Designing a minibinder against Bilophila ribosome silencing factor

The binder covers a surface of ribosome silencing factor from Bilophila that is made of beta strands and the helices and loops beside them. Aromatic and aliphatic side chains lie there among charged and polar ones. The binder, an 89-residue minibinder, meets this surface mainly with its four strands.

Target sequence: MTVLVKWLEESKARDIVALDVAGKSPCMDVVIVVTASSLRHAKSLADGLMEQCTKNNYEFLRMEGYQTGQWILADLNDIVVHIFQQDVRELFRIESLWKESPALYGEMPTVSPRRADPAGDEE

Starting binder sequence: SLEALIQRAREAGERLRDAPAEEVEARVEEVRRIYEEIIEEARREGREVRPLALGADEENGNYAFILRVENRIIPLLVNTRELRVLLLQ

Predicted structure:
């Protein structure tokens, strides 16, 4: 996990969040969510991720979404990596499924006032 | 069969993507049920199934339905407030 996060930082992935989900998921230990700066950057991150798995003997089981680059999902068995375009990440907020999980790296996004529960966040 | 259920999940995702606003809640529930059936059928057949994400942030209208069944992933993200669905091939 630390090797992948460091590589993602070096590769200019934005807003890297790694979440410890081992107690909350039956099938994985870590979820990593990052933002790519472009469609081309997302594909480059995905390509490099595959190379990092080879170099470091991580399992690489499956990748989806590579063709469009909007949301690329890489299943590394115990680690699952999500690569998003910024607007897609903000809209679908996948990390919110694990908002109670400890962050191993980065900051868990907080609910903005514009996206807060209307019943609970009346100004 | 498992393959038929996976195909039904894809078709339900497309129906959800194309649904008018008043049908979105029902279509999300249809998708949820089909994904649950996939899990049960895979287990009955002794085939590997891994739920990578099955959950909701209902306050924001976000749902994730992501399963790996053996060497295939069936990924779907939904936002019901903006009426947006993201399907992966």
């Amino acid at each position: 996990m630390t090797v992948l996060v460091k590589w993602l930082e070096e590769s200019k992935a934005r807003d890297i969040v790694a979440l410890d989900v081992a107690g909350k998921s039956p099938c994985m230990d870590v979820v990593i969510v990052v933002t790519a700066s472009s469609l081309r950057h997302a594909k480059s991150l995905a390509d490099g991720l595959m190379e990092q798995c080879t170099k470091n003997n991580y399992e690489f089981l499956r990748m989806e979404g590579y063709q469009t680059g909007q949301w690329i999902l890489a299943d590394l068995n115990d680690i699952v990596v999500h690569i998003f375009q910024q607007d897609v990440r903000e809209l679908f907020r996948i990390e919110s499924l694990w908002k109670e999980s400890p962050a191993l790296y980065g900051e868990m996004p907080t609910v903005s006032p514009r996206r807060a529960d209307p019943a609970g966040d009346e100004e | 069969s498992l393959e038929a259920l996976i195909q039904r999940a894809r078709e339900a995702g497309e129906r959800l993507r194309d649904a008018p606003a008043e049908e979105v809640e029902a279509r999300v529930e249809e998708v949820r049920r089909i994904y649950e059936e996939i899990i049960e059928e895979a287990r009955r057949e002794g085939r590997e199934v891994r739920p990578l994400a099955l959950g909701a942030d209902e306050e924001n209208g976000n749902y994730a339905f992501i399963l790996r069944v053996e060497n295939r992933i069936i990924p779907l993200l939904v936002n019901t407030r903006e009426l947006r669905v993201l399907l992966l091939q």

All structures and binding outcomes here are computed predictions, not measurements. Each trial makes one or more substitutions in the best design so far, which at first is the starting binder. Target residues are always identified as the target's, and all others belong to the binder.

1. Should the A53L variant be expected to bind the target worse than the starting design? Yes, it is predicted to bind worse, so alanine stays. In the first strand, A53 rests against target W98. Leucine also reaches target I94 and L97, but D57 loses its hydrogen bond to target S96, and N62 loses its bond to the backbone of target F92. The extra bulk may disturb these polar contacts.

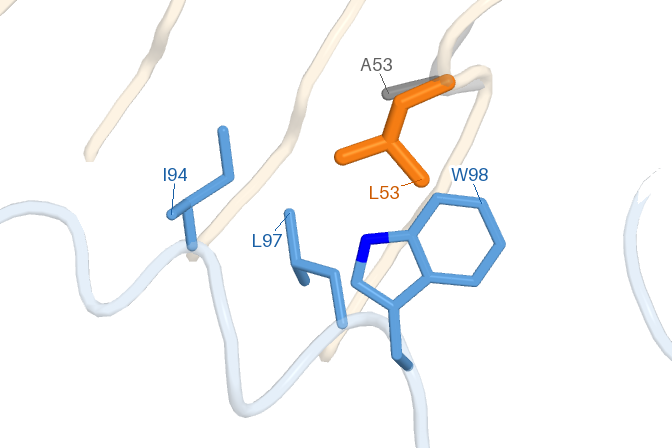
A53L is shown with target I94, L97 and W98, with the old side chain gray, the new one orange and the target's residues blue. The close-ups each come from a single predicted structure, whose polar contacts are dashed; a bond that most other predictions lack is treated as absent in the text.

2. Is the variant with N71G, R81E and R84E an improvement or a regression in predicted binding? A regression, and it is dropped. Loop residue G71 gains a backbone hydrogen bond to target R62, position 81 stays clear of the target, and position 84 in the fourth strand still lies against target L91 and F92. These contacts do not explain the loss, and the two charge reversals cannot be separated from the new glycine.

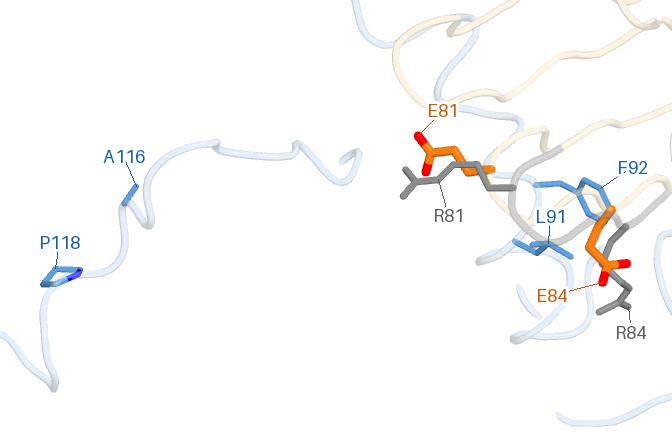
R84E and R81E are shown with target L91, F92, A116 and P118.

3. Do R50W, A56Y and I66L together improve recognition of the target? No, predicted recognition is far worse. In the first strand, R50 hydrogen bonds to target C27 and N77, whereas tryptophan only leans on target P26 and C27. In the second strand, L66 keeps isoleucine's contact with target W71 but loses target L73. Position 56 grazes target L97 either way. The losses plausibly outweigh gains elsewhere, including a salt bridge from E59 to target K99, but no single substitution can be blamed.

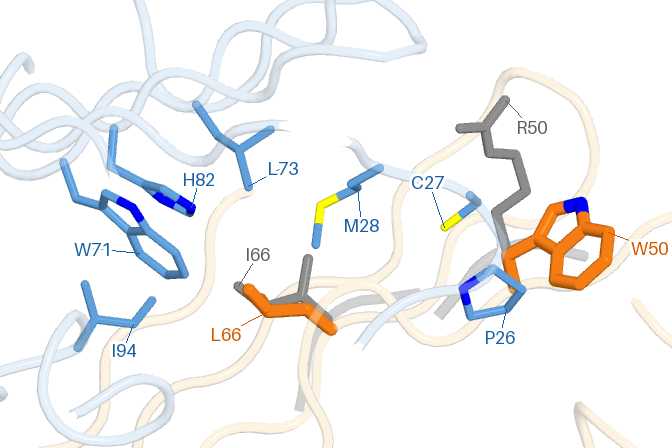
R50W and I66L appear with target P26, C27, W71 and L73.

4. Is D57M with N79Q a favourable change for binding? No, it is predicted to be strongly unfavourable. Methionine in the first strand trades the hydrogen bond from D57 to target S96 for nonpolar contact with target I94 and L97. In the third strand, the longer glutamine stays against target L91 and F92 but lacks asparagine's bond to the backbone there. A53 also parts from target W98. The new hydrophobic contact appears to be poor compensation.

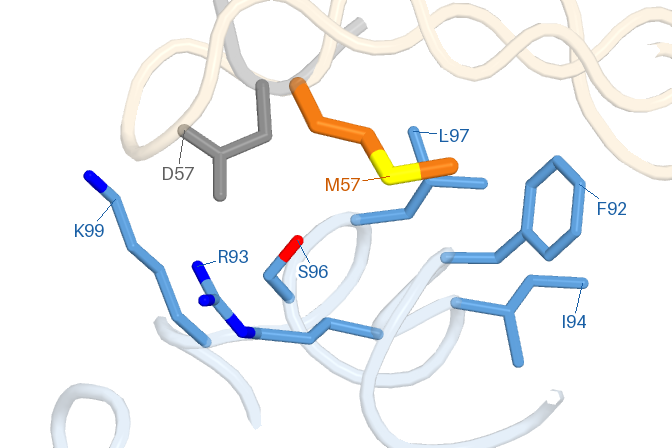
D57M is shown among target I94, S96, L97 and K99.

5. Should G55W with N62W be expected to weaken binding? Yes, the modelled binding is far worse. At position 55 in the first strand, tryptophan covers target S96 and L97, where glycine hardly made contact. In the second strand, W62 keeps the hydrogen bond to the backbone of target L91, loses the one to target F92, and also reaches target S96. D57 loses its hold on that serine, which suggests that the large rings crowd it out.

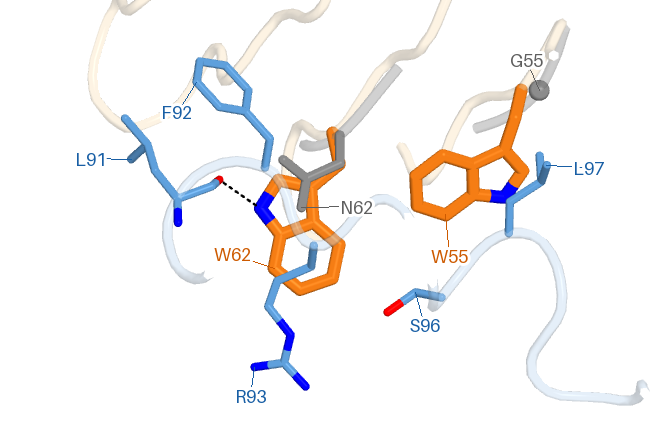
N62W and G55W appear with target L91, F92, R93, S96 and L97.

6. In terms of binding, is N60H with I73S an improvement or a regression? A predicted improvement, and both substitutions are carried forward. Loop residue N60 has no lasting target contact, while histidine meets target R93. In the third strand, I73 lies against the charged target residues R62 and E64, and serine instead hydrogen bonds to the glutamate. A small polar group seems to suit that charged patch, although either substitution could account for the gain. It comes despite N79 losing its bond to the backbone of target L91.

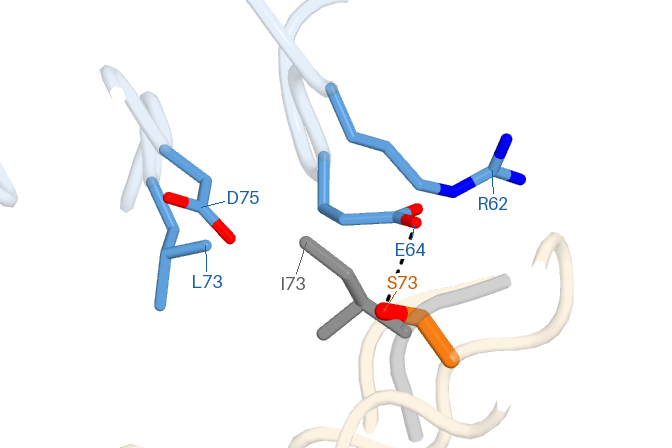
I73S is shown with target R62, E64, L73 and D75.

7. Does A53W confer improved recognition of the target? No, recognition is predicted to worsen greatly. Tryptophan adds contact with target L97 while keeping target W98, but D57 loses close contact with target S96. R50 also gives up a salt bridge to target D75 and a hydrogen bond to target C27. As with leucine in trial 1, a larger residue here costs contacts elsewhere, so room at position 53 is probably limited.

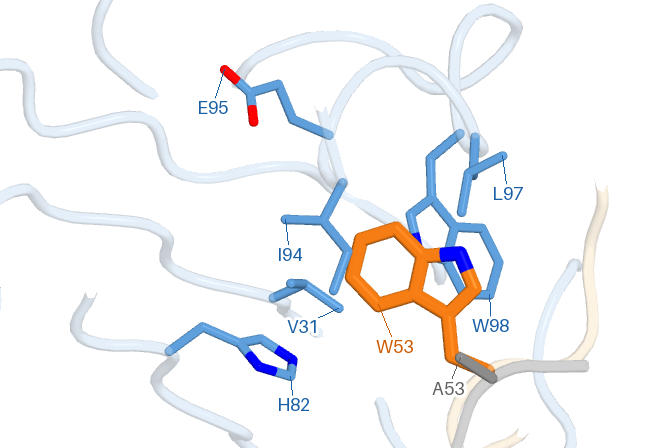
A53W appears with target H82, I94, L97 and W98.

8. Would R50K with L86K be favourable for binding? No, the prediction is unfavourable. K50 keeps the positive charge and still touches target C27, but loses arginine's salt bridge to target D75 and its hydrogen bonds to target C27 and N77. A lone amino group may be unable to stand in for the branched guanidinium. In the fourth strand, K86 adds target Q70 to leucine's contacts but brings a charge beside target W71 and F92, which may also contribute.

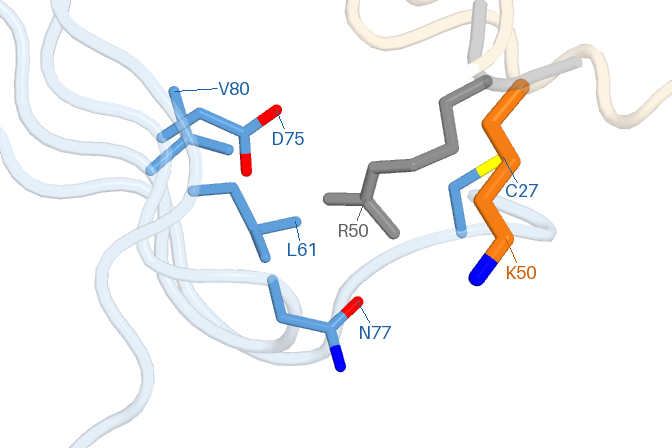
R50K is shown with target C27, D75 and N77.

9. Is the I66R variant expected to bind worse than the best design so far? Yes, far worse in the model. I66 sits against the hydrophobic target residues W71 and L73. Arginine keeps both contacts and adds a salt bridge to target E64 and a hydrogen bond to the backbone of target W71. However, R50 loses hydrogen bonds, and R68 ends up near the like charge of target R62. Placing a long, charged side chain on this nonpolar patch probably costs more than the new bonds return.

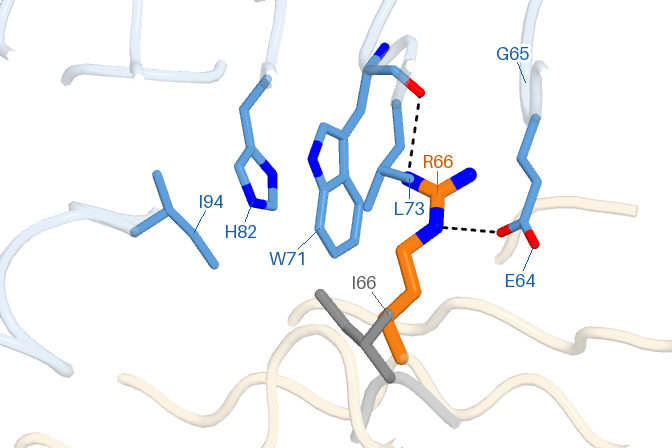
I66R appears with target E64, W71 and L73.

10. Is R68Q an improvement or a regression for binding? Neither; it is predicted to perform on par and is not kept. In the second strand, R68 touches target R62 and forms a salt bridge with target D75. Glutamine touches both without the bridge. Meanwhile L52 gains contact with target L73 and V80, N79 regains its bond to target L91, and S73 loses its bond to target E64. The gains and losses appear to balance.

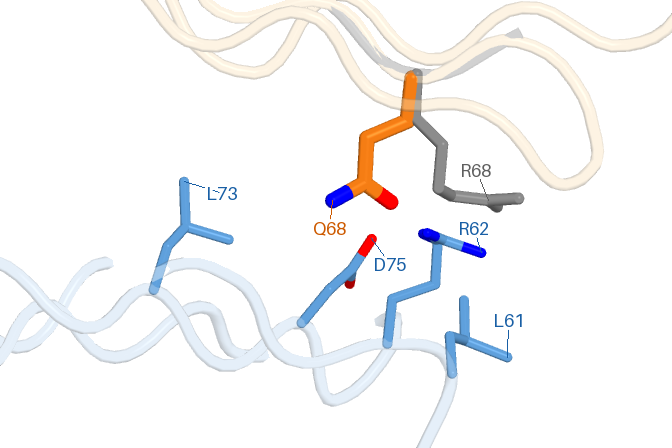
R68Q is shown with target L61, R62, L73 and D75.

11. Does R68V improve recognition of the target? Yes, predicted recognition improves, and V68 joins H60 and S73 in the best design so far. Valine keeps the contact with target R62 and gives up the bridge to target D75. L52 settles against target M28 and V80, although R50 and N71 lose some hydrogen bonding. Since glutamine also removes the charge and brings no benefit, valine's compact shape or its preference for strands may be what helps.

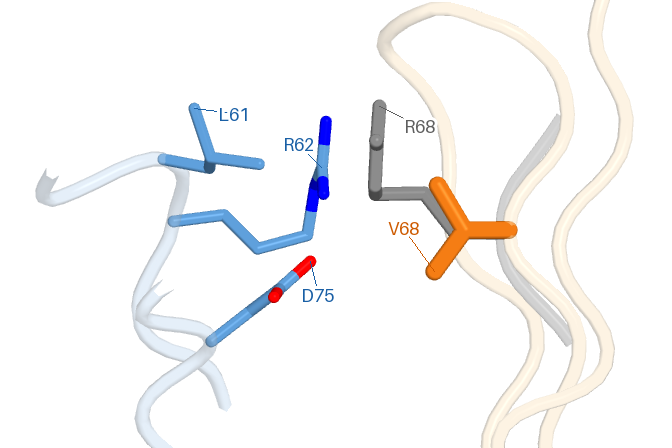
R68V appears with target L61, R62 and D75.

12. Is E70W with L86F a favourable change for binding? No, it is computed to be unfavourable. The backbone of loop residue E70 hydrogen bonds to target R62, and with tryptophan only a glancing contact remains. F86 keeps leucine's contacts with target W71 and F92 and extends to target Q70 and V88. The lost bond could be responsible, but so could the fit of the larger ring at 86.

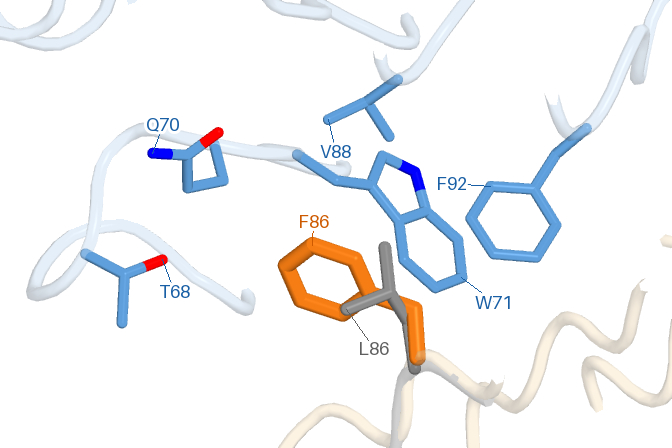
L86F is shown with target Q70, W71, V88 and F92.

13. Should L52F with Q89K be expected to bind worse than the best design so far? Yes, predicted binding is worse. In the first strand, L52 fits against target M28 and V80. Phenylalanine also spreads to target C27, L73 and D75, while D57 loses close contact with target S96. Terminal position 89 only brushes target E64 in either form. The ring may be too bulky beside the aspartate, though this trial does not isolate it.

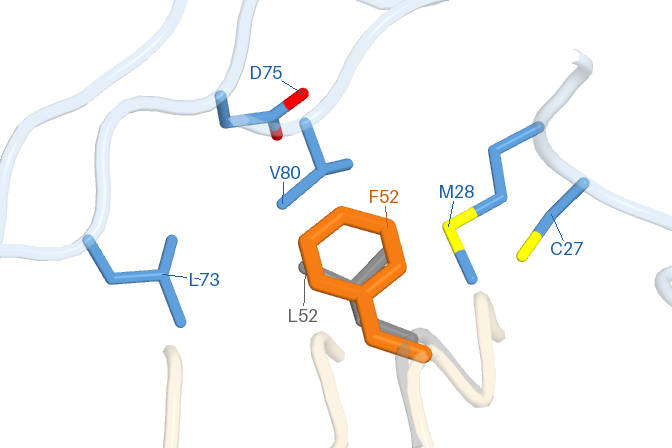
L52F appears with target C27, M28, L73, D75 and V80.

14. Is L52V with E70W an improvement or a regression in binding? A large predicted regression. Valine still reaches target M28 and V80, and R50 even recovers hydrogen bonds, but W70 again loses the backbone bond to target R62. Both trials containing E70W fare badly, which casts suspicion on it without proving the case. The shorter valine may also fit less snugly, but the contacts do not explain the size of the loss.

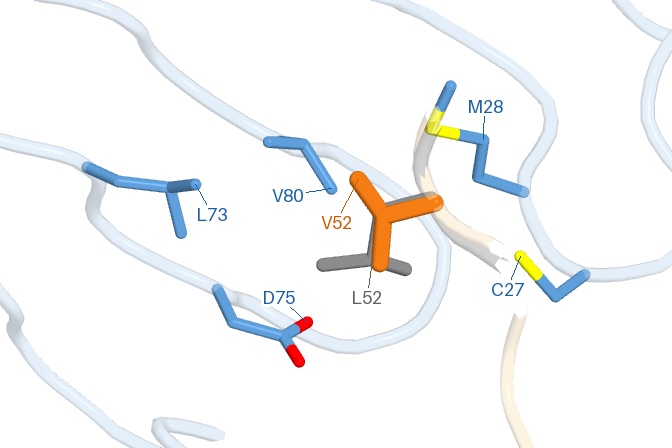
L52V is shown with target M28, L73 and V80.

15. Does R50L confer better recognition of the target? No, modelled recognition worsens. Leucine keeps the contact with target C27 and removes a positive charge from near target R62. It cannot, however, form arginine's salt bridge to target D75 or its hydrogen bond to the backbone of target N77, and L52 slips away from target V80. This lone substitution supports what trials 3 and 8 suggest, that arginine's polar contacts are worth keeping.

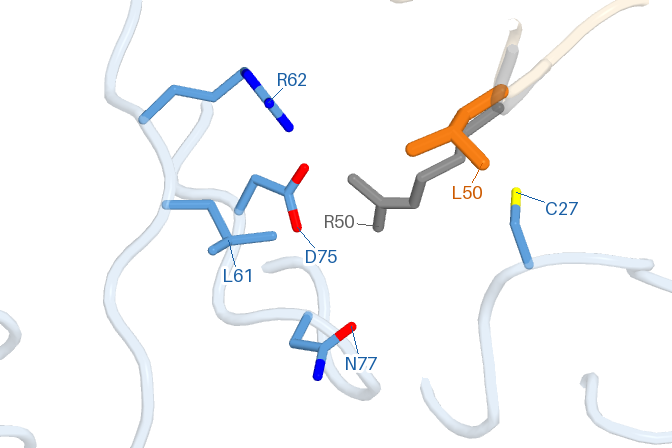
R50L appears with target C27, R62, D75 and N77.

16. Would L54F be favourable for binding? It is predicted to be neutral, and leucine stays. Although it lies in the first strand, L54 makes no sustained contact with the target. Phenylalanine merely skims target L97, which A64 now also touches. Neighbouring side chains in a strand point in opposite directions, so with A53 facing the target, position 54 probably faces mostly away.

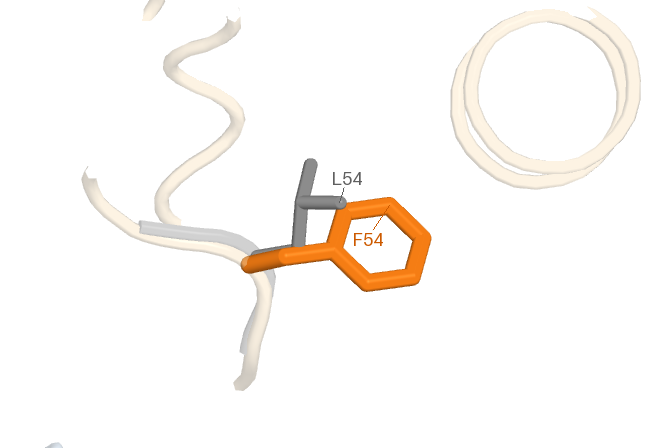
L54F is shown with no target residue near enough to be drawn.

17. Is the A4E variant expected to bind worse than the best design so far? No, its predicted binding is about the same, and it is not adopted. Position 4 lies in the first helix, where neither alanine nor glutamate engages the target. The added charge is presumably too remote to matter.

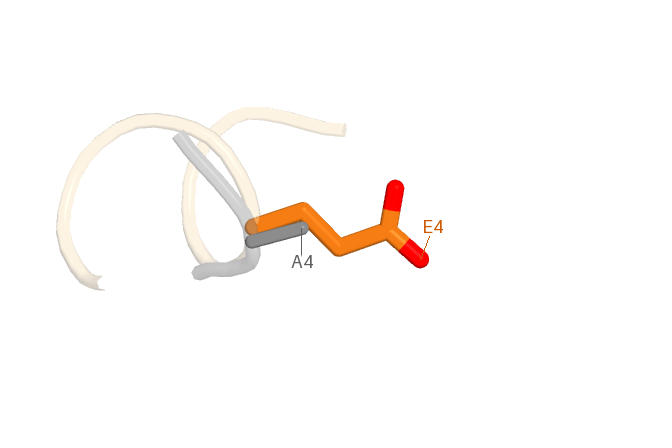
A4E appears with no target residue close by.

18. For binding, is I34V an improvement or a regression? Neither; the computed result is on par, and isoleucine remains. Position 34 in the second helix is off the interface with either side chain. N62 gains contact with target R93, but removing a little bulk from this helix seems to matter little.

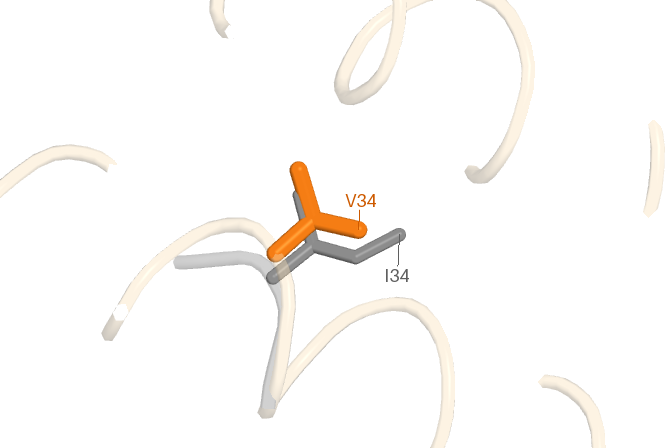
I34V is shown with no target residue within drawing range.

19. Do S1G, P75G and T80E together improve recognition of the target? Yes, predicted recognition improves, and all three are kept. Loop positions 1 and 80 have no settled target contact before or after. In the third strand, P75 touches target E64 and W71, and glycine gives up both. The gains come elsewhere: L52 reaches target L73, D57 forms a salt bridge with target K99, and N62 hydrogen bonds to target R93. Proline fits poorly in a regular strand, so its removal may let the sheet sit better, but its share cannot be separated from that of the other substitutions.

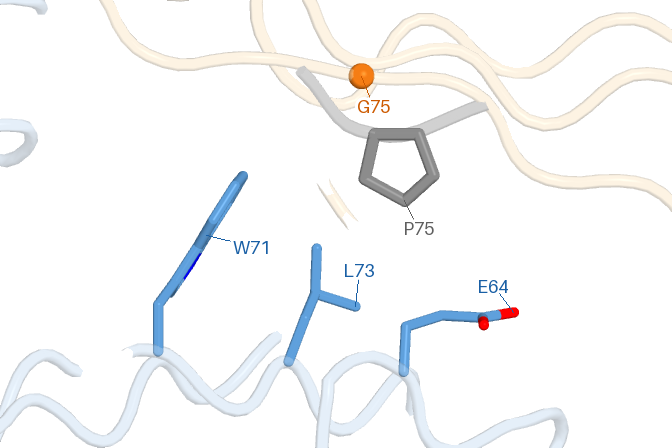
P75G appears with target E64, W71 and L73.

The best design overall comes from trial 19 and carries S1G, N60H, R68V, I73S, P75G and T80E. It is predicted to bind far better than the starting design, and its interface is modelled with confidence.

Final binder sequence: GLEALIQRAREAGERLRDAPAEEVEARVEEVRRIYEEIIEEARREGREVRPLALGADEEHGNYAFILVVENRSIGLLVNERELRVLLLQ

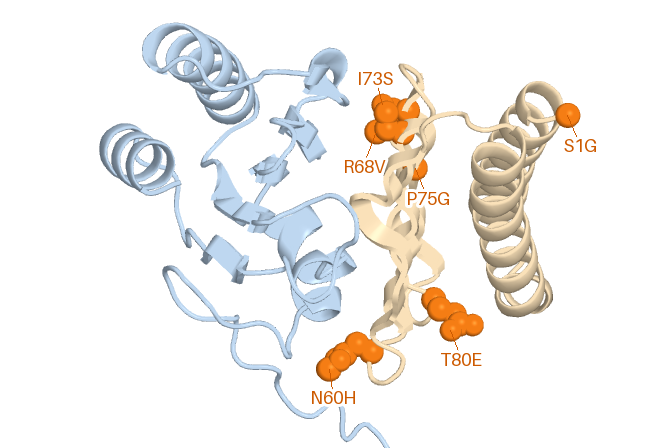
The whole final complex shows the target in pale blue and the binder in pale orange, with side chains that differ from the start as orange spheres.

The predictions favour a sheet with a hydrophobic centre of modest side chains. L52 meets target M28, L73 and V80, while A53 and A64 lie against target W98 and L97 respectively. I66, L77, L86 and L88 cover target W71 and its neighbours. Of these, A64, L77 and L88 are never varied, so their roles rest on modelled contacts alone.

Around that centre, the predictions favour well-placed polar groups: arginine at 50 for target D75 and N77, aspartate at 57 for target R93, S96 and K99, and asparagines at 62 and 79 for the target backbone around L91. Near target R62 and E64 they prefer valine at 68 and an intact backbone bond from position 70. Serine at 73 is favoured together with histidine at 60, and glycine at 75 together with G1 and E80.

The clearest changes to avoid are a large side chain at 53, arginine at 66 and the loss of arginine at 50. Tryptophans at 55, 62 and 70 and replacements for L52 and L86 also fare poorly, though only tested in combinations. On this target, extra contact from a bigger side chain is not expected to help when it comes at the expense of existing polar contacts.